The surface covered by the binder, on a peroxiredoxin family protein from Psychroserpens, consisted chiefly of a helix near the N terminus and the loop leading into it, with scattered contacts further along the chain. The binder was a 63-residue minibinder with three helices. All structures and binding outcomes described here were predicted computationally, and none was measured experimentally.

Target sequence: MKKHHAILTLILCFTLHLSFGQNEANKTYTKEEMAEFQANYKAKKKKEKAARKGLEGTTLTELSFEDIDGNKHTYESLKGKVVVMNFWFIHCKPCVAEIPDLNKLKAEFKNKDVAFFAVALDSKASLDKFLEKTTFDFTIIPNGRVLARDLKIPHYPYNVILDKKGKLQYVSDVLSFNIMNRLKRKINGVLKR

Starting binder sequence: MTEREFMEWAIEEIDKFDGKEWKEQGGTPSEGLDLDNPKDRRFMRNYVKYVLDPTLPPSSLFK

A model of the two together, with the target as the first chain:
Amino acid sequence: MKKHHAILTLILCFTLHLSFGQNEANKTYTKEEMAEFQANYKAKKKKEKAARKGLEGTTLTELSFEDIDGNKHTYESLKGKVVVMNFWFIHCKPCVAEIPDLNKLKAEFKNKDVAFFAVALDSKASLDKFLEKTTFDFTIIPNGRVLARDLKIPHYPYNVILDKKGKLQYVSDVLSFNIMNRLKRKINGVLKR
Amino acid sequence: MTEREFMEWAIEEIDKFDGKEWKEQGGTPSEGLDLDNPKDRRFMRNYVKYVLDPTLPPSSLFK
Repeated sequence: MKKHHAILTLILCFTLHLSFGQNEANKTYTKEEMAEFQANYKAKKKKEKAARKGLEGTTLTELSFEDIDGNKHTYESLKGKVVVMNFWFIHCKPCVAEIPDLNKLKAEFKNKDVAFFAVALDSKASLDKFLEKTTFDFTIIPNGRVLARDLKIPHYPYNVILDKKGKLQYVSDVLSFNIMNRLKRKINGVLKR
Repeated sequence: MTEREFMEWAIEEIDKFDGKEWKEQGGTPSEGLDLDNPKDRRFMRNYVKYVLDPTLPPSSLFK
């Protein structure tokens, strides 16, 4: 019984695309899997977009995260400041390419009530190595996968702004060469309120 | 089709649905990924799994 069960299961994996946790190095994909990927991707993006629309303008009273130095940041500790959160990861080439411009942006607001966070998906250990070779003046937040999921971050890089009351605004930049000017205008707009 | 051909096709599908935002950020999924790079292949393999399994968290992309 166990021999026949194991043999049948292995045959079904090869012929019915079932998996036993085997190495997928030589996997092939069917037209049905292509159609499933397309449908699932479209449905996921539509659902995420609707969820972001529902989150826009809400006050993030449960906000809490720790920076790379172990300092805790919360809704209460950040209230009264404009908060900029840049979502990125180490292997995101366009994310890394914009870091020098992000540093310049932060410097323009050094005497204003603006807090700048770079929320990385990566671990502290990976970030410590990366930052040995790269200057990033934002306050670095490691292990940002849960926060990115909770805010429905759709792609990277991505920016959000909290106003002084902690109200969320998505700053999806559809013009990447203009991202810093768009961020600057948005920050100045919410600072005046 | 092979895994590589599927990954190339999947990148094109991502460009179809998200490509405007990616392009306007100074790149596309295809420009940001080199399937001859083992790290980029691993990311893309995880991305396919993440799309096909709605229970996977975004963190699965980086394992």

Initially, binder Met1 and Glu3 made backbone hydrogen bonds with target Tyr29 and Lys27. The binder's first two helices gathered around target Tyr29, Met34, Phe37 and Tyr41. Each mutant was made from, and compared with, the parent sequence, meaning the best design at that point.

Phe6Glu, in the first helix, was predicted to destabilize the complex. The phenylalanine had rested against target Tyr29, Glu33, Met34 and Phe37, and the mutant could not be placed reliably. A carboxylate probably suited neither these nonpolar surfaces nor the acidic neighbour.

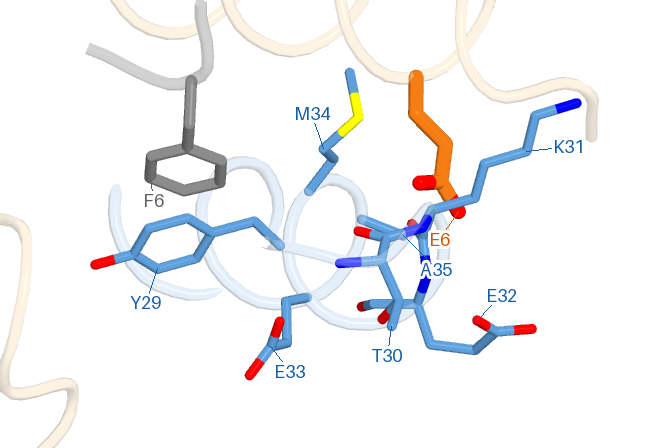
Phe6Glu laid onto the parent pose near target Tyr29, Glu33 and Met34, with the old side chain gray, the new one orange and target residues blue. The close-ups each come from a single predicted structure, whose polar contacts are dashed; the description keeps to bonds found in a majority of the models.

Glu3Met gave a lower predicted affinity. Glu3 had lain against target Tyr29 and hydrogen-bonded to Lys27 through its backbone. Methionine could in principle do both, and with the mutant's binding mode uncertain, the contacts did not explain the loss.

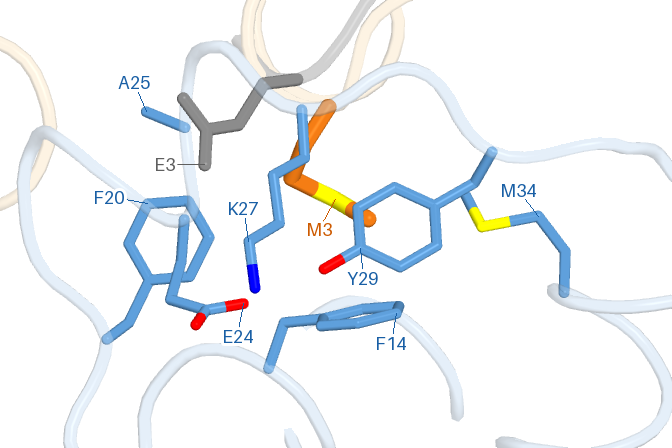
Glu3Met with target Lys27, Tyr29 and Met34.

Predicted affinity was also lower for Phe6Val, which yielded no dependable model of the complex. Valine is hydrophobic but probably too short to span target Tyr29, Met34 and Phe37 as the ring had. Together with Phe6Glu, this suggested that the site needed bulk as well as nonpolar character.

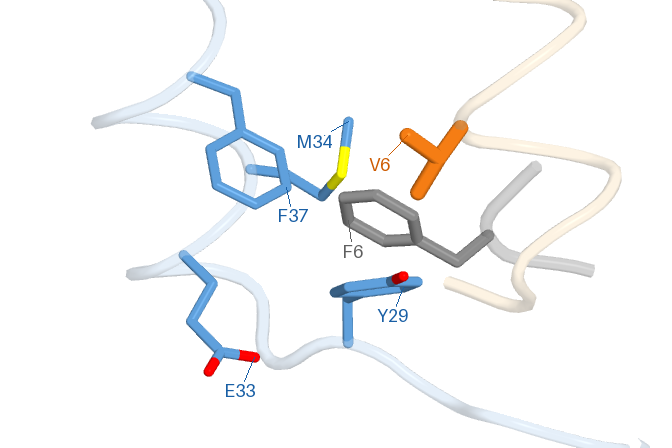
Phe6Val with target Tyr29, Glu33, Met34 and Phe37.

Tyr47Arg, in the second helix, was predicted to destabilize the complex. Tyr47 had leaned on target Tyr41, and a flexible, charged side chain may have been a poor replacement for that aromatic contact. The mutant's placement was unresolved.

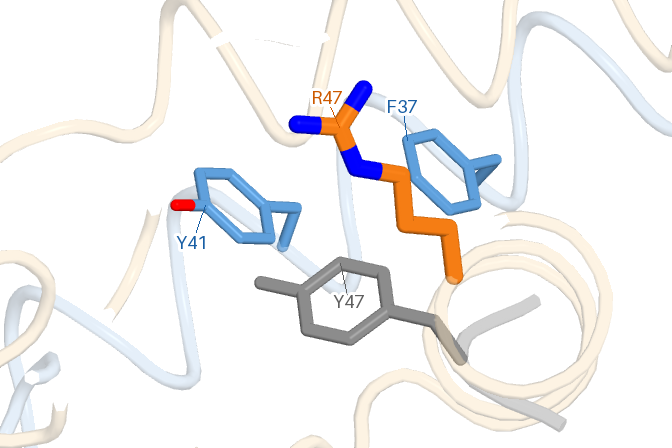
Tyr47Arg laid onto the parent pose beside target Phe37 and Tyr41.

Trp9Phe was predicted to stabilize the complex and entered the parent sequence. Both rings reached from the first helix to target Met34, Phe37 and Gln38, but the binder shifted. Its Trp22 moved from target His155 to Arg182, its Glu13 and Leu33 met target Phe37 and Phe177, respectively, and its Pro58 left target Arg149. The smaller ring may have allowed better seating while preserving the local packing.

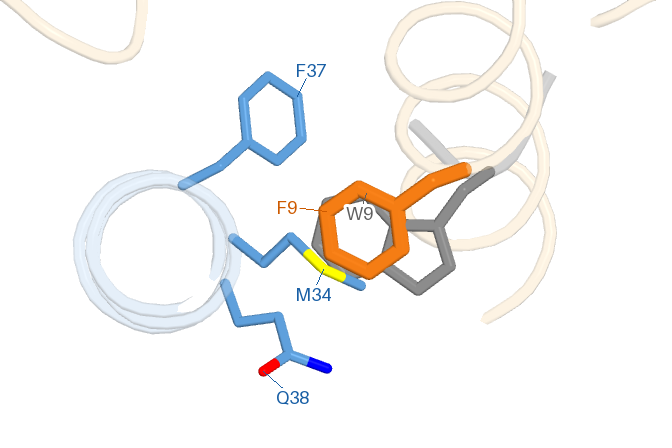
Trp9Phe with target Met34, Phe37 and Gln38, the earlier binder laid onto the new pose.

With Val48Phe, predicted affinity was far lower. This second-helix valine had touched target Tyr29, and no credible arrangement emerged for the mutant. A phenyl ring may have been too large for the space.

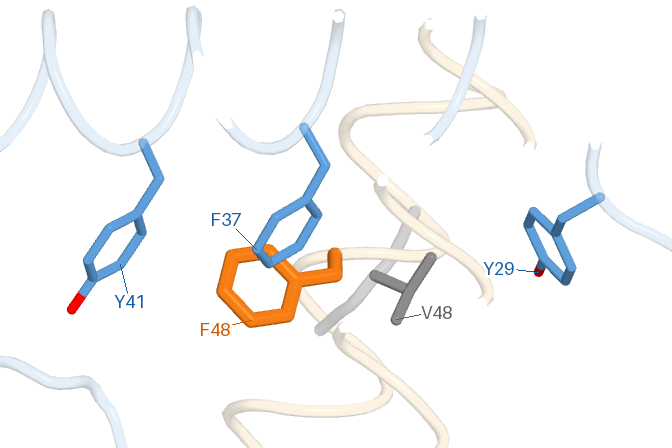
Val48Phe laid onto the parent pose near target Tyr29, Phe37 and Tyr41.

Glu13Ile was predicted to destabilize the complex severely. From the first helix, Glu13 had packed against target Phe37 and Gln38 and hydrogen-bonded to the latter. Isoleucine's side chain cannot form that bond, a plausible cause, although the mutant's geometry was too uncertain to confirm it.

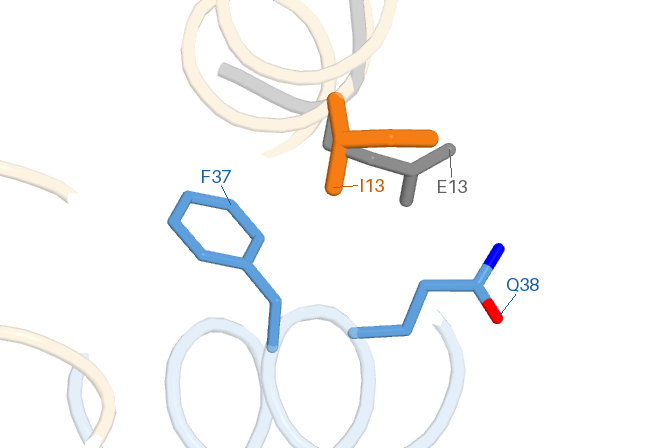
Glu13Ile laid onto the parent pose beside target Phe37 and Gln38.

Gln25Glu, at the end of the first helix, gave a higher predicted affinity and was retained. The glutamine had only grazed the target, whereas glutamate formed salt bridges with target Arg182 and Lys186 and a backbone hydrogen bond with Arg185. Matching this basic patch apparently outweighed the loss of packing between binder Glu13 and target Phe37, and between binder Ser59 and target Pro94.

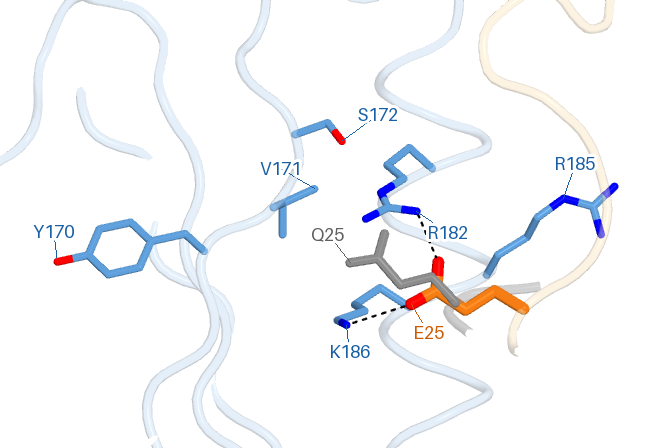
Gln25Glu with target Ser172, Arg182, Arg185 and Lys186.

Thr2Ser left predicted affinity essentially unchanged and was not kept. In the binder's N-terminal loop, either residue merely brushed target Lys27 and Tyr29. A new backbone hydrogen bond between binder Pro29 and target Asn178 brought no evident benefit.

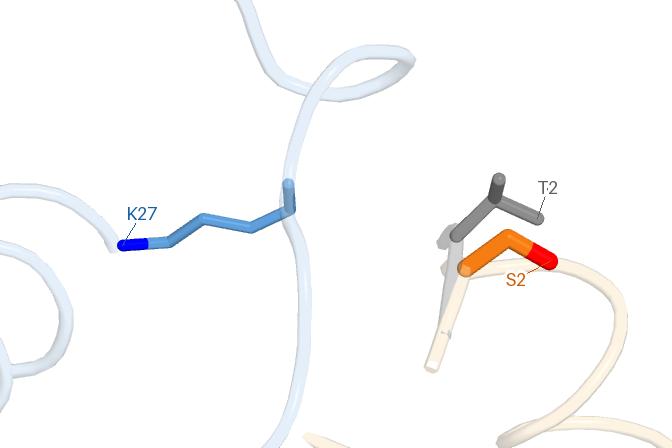
Thr2Ser beside target Lys27.

Val51Asp, in the second helix, was predicted to be about neutral, and the parent sequence stood. Aspartate preserved the contact with target Phe37 and the backbone hydrogen bond to Asn40, but lost valine's packing against Asn40 and Tyr41. A new contact between binder Tyr47 and target Phe37 may have compensated.

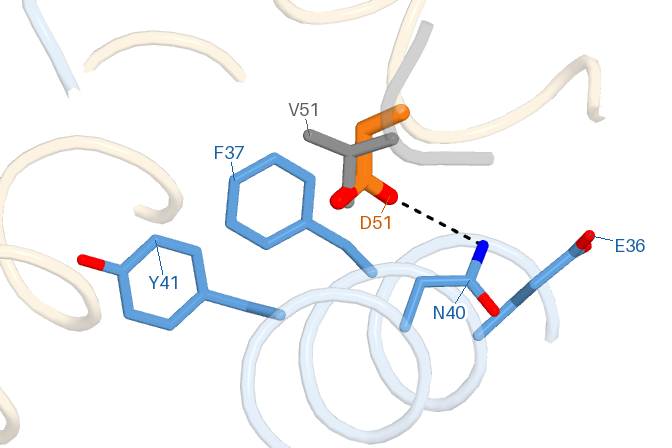
Val51Asp with target Glu36, Phe37, Asn40 and Tyr41.

Pro58Phe, in the third helix, was predicted to stabilize the complex and was carried forward. Both residues contacted target His155, and binder Glu31 lost a backbone hydrogen bond to target Asn178, so the contacts alone did not explain the gain. An aromatic ring may have covered the histidine better.

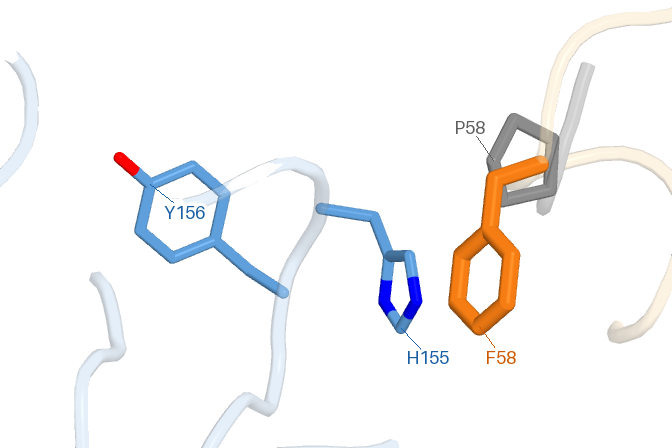
Pro58Phe with target His155 and Tyr156.

The reversion Glu25Gln made predicted affinity much lower. The salt bridges to target Arg182 and Lys186 disappeared, glutamine found no lasting partner, and the binder shifted, its Phe43 leaving target Leu175. Because the two side chains are nearly equal in size, the result pointed to charge as the important property.

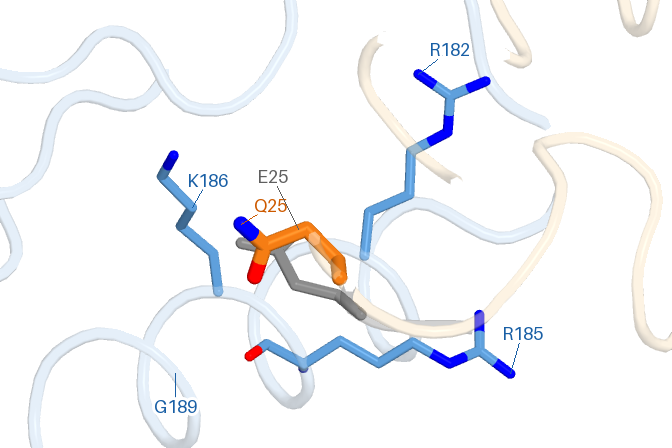
Glu25Gln with target Arg182, Arg185 and Lys186.

Trp22Asn, in the first helix, made little difference to predicted affinity and was set aside. Asparagine scarcely reached target Arg182, on which the tryptophan had rested. Binder Glu25 lost its salt bridge to that arginine, and binder Gly26 its backbone hydrogen bond to target Arg185, suggesting that both were dispensable.

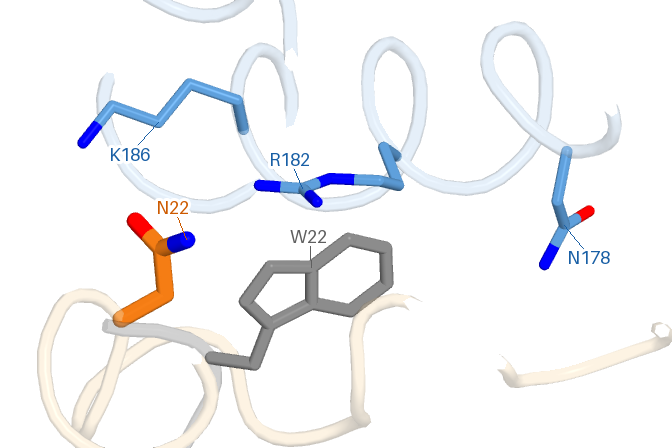
Trp22Asn with target Asn178, Arg182 and Lys186.

Trp22Leu likewise left predicted affinity about level, so the parent sequence kept tryptophan. Leucine maintained the packing against target Arg182, while binder Gly26 again lost its bond to target Arg185. The large indole ring therefore seemed unnecessary.

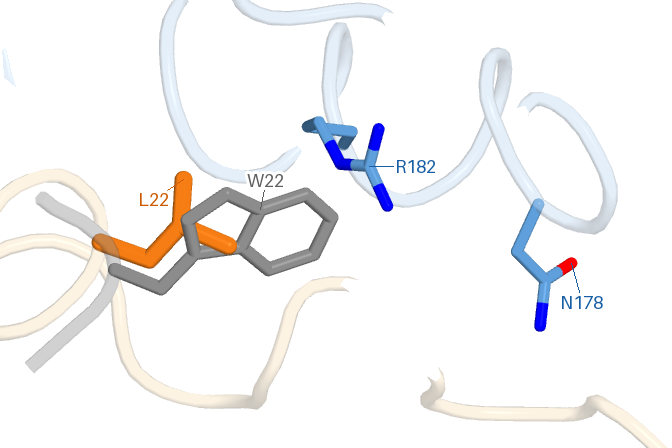
Trp22Leu with target Asn178 and Arg182.

Trp22Leu/Gly32Ile/Met44Ile was predicted to stabilize the complex and became the parent sequence. Leu22 packed against target Val174 and made a backbone hydrogen bond to Arg182. In the following loop, binder Ile32 settled on target Phe177, which glycine had hardly reached. In the second helix, Ile44 made no persistent contact, whereas Met44 had skimmed target Leu175.

Elsewhere, binder Asp18, Gly27 and Pro29 gained contacts with target Lys45, Arg182 and Leu175, respectively, while salt bridges from binder Glu25 and Glu31 to target Arg182 and Arg185 were lost, as was the Gly26 hydrogen bond. Added nonpolar packing may have helped, but no single substitution could be credited, and Trp22Leu alone had been neutral.

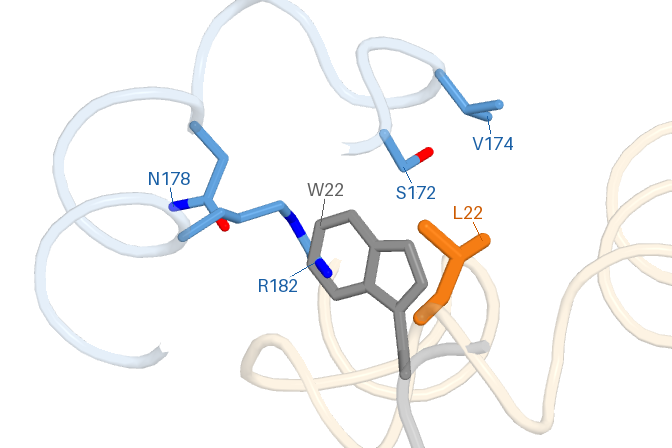
Trp22Leu in the triple mutant, with target Ser172, Val174, Asn178 and Arg182.

The reversion Phe58Pro was predicted to destabilize the complex greatly. Phenylalanine by then lay against both target His155 and Asp173, whereas proline reached only His155. Binder Leu22 also lost its backbone hydrogen bond to target Arg182. The ring's broader reach probably mattered, consistent with Pro58Phe.

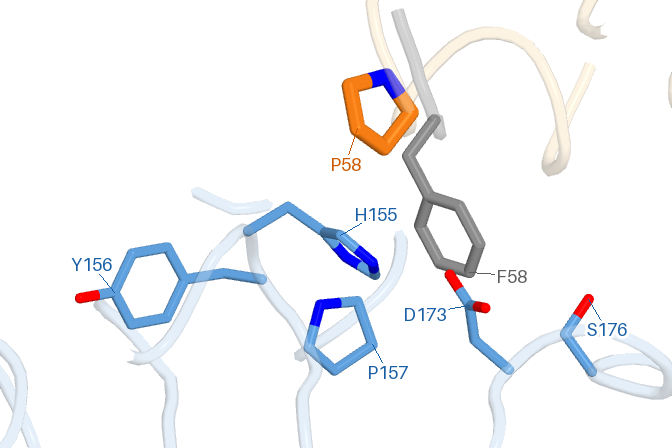
Phe58Pro with target His155, Tyr156 and Asp173.

For Glu25Lys, predicted affinity was far lower. Glutamate had paired with target Lys186, rested on Arg182 and hydrogen-bonded to the Ser172 backbone. Lysine instead paired with target Glu56 and touched Tyr170, while binder Leu22 lost its bond to target Arg182 and binder Phe58 left target Asp173. The basic patch presumably repelled the lysine, and the new salt bridge did not make up the difference.

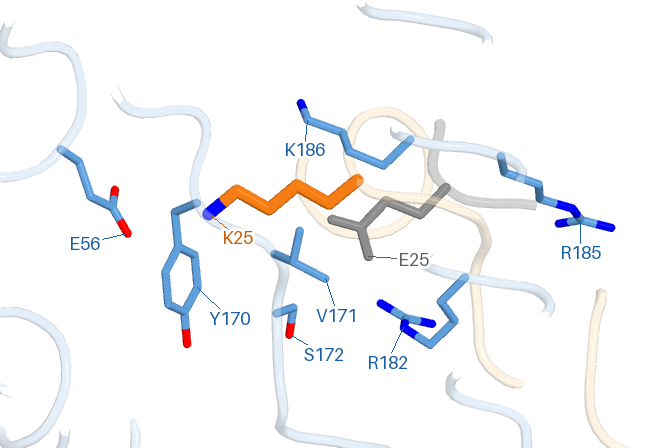
Glu25Lys with target Glu56, Tyr170, Ser172, Arg182 and Lys186.

The best design overall carried Trp9Phe/Trp22Leu/Gln25Glu/Gly32Ile/Met44Ile/Pro58Phe. Its predicted affinity was far higher than that of the starting binder, and its interface was modelled with confidence.

Final binder sequence: MTEREFMEFAIEEIDKFDGKELKEEGGTPSEILDLDNPKDRRFIRNYVKYVLDPTLPFSSLFK

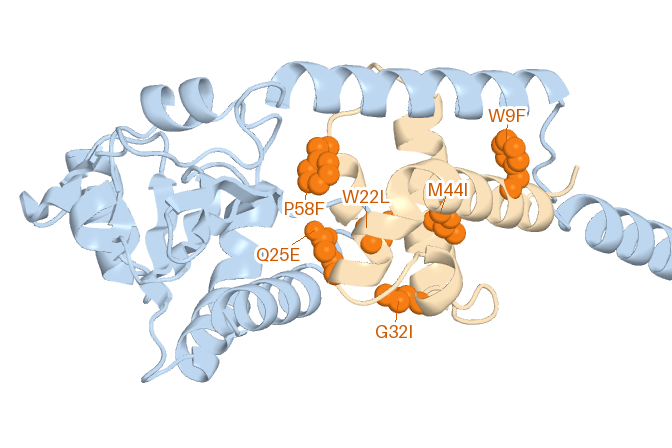
The final complex, with the target pale blue, the binder pale orange and side chains that differ from the start shown as orange spheres.

The predictions favored a binder that engaged two regions of this target. Against target Tyr29, Met34, Phe37 and Tyr41, they favored aromatic side chains at binder positions 6, 9 and 47, with phenylalanine over tryptophan at 9, a compact valine at 48, and a glutamate at 13 able to hydrogen-bond to target Gln38. In the second region, they most clearly favored a negative charge at binder position 25, facing target Arg182 and Lys186, and phenylalanine at 58, against target His155 and Asp173. Leucine at 22 and isoleucines at 32 and 44 were favored only as a set, while positions 2, 22 and 51 tolerated the single substitutions tried. The predictions argued against a small or acidic residue at 6, methionine at 3, isoleucine at 13, arginine at 47, a bulky ring at 48, proline at 58, and any removal or reversal of the charge at 25.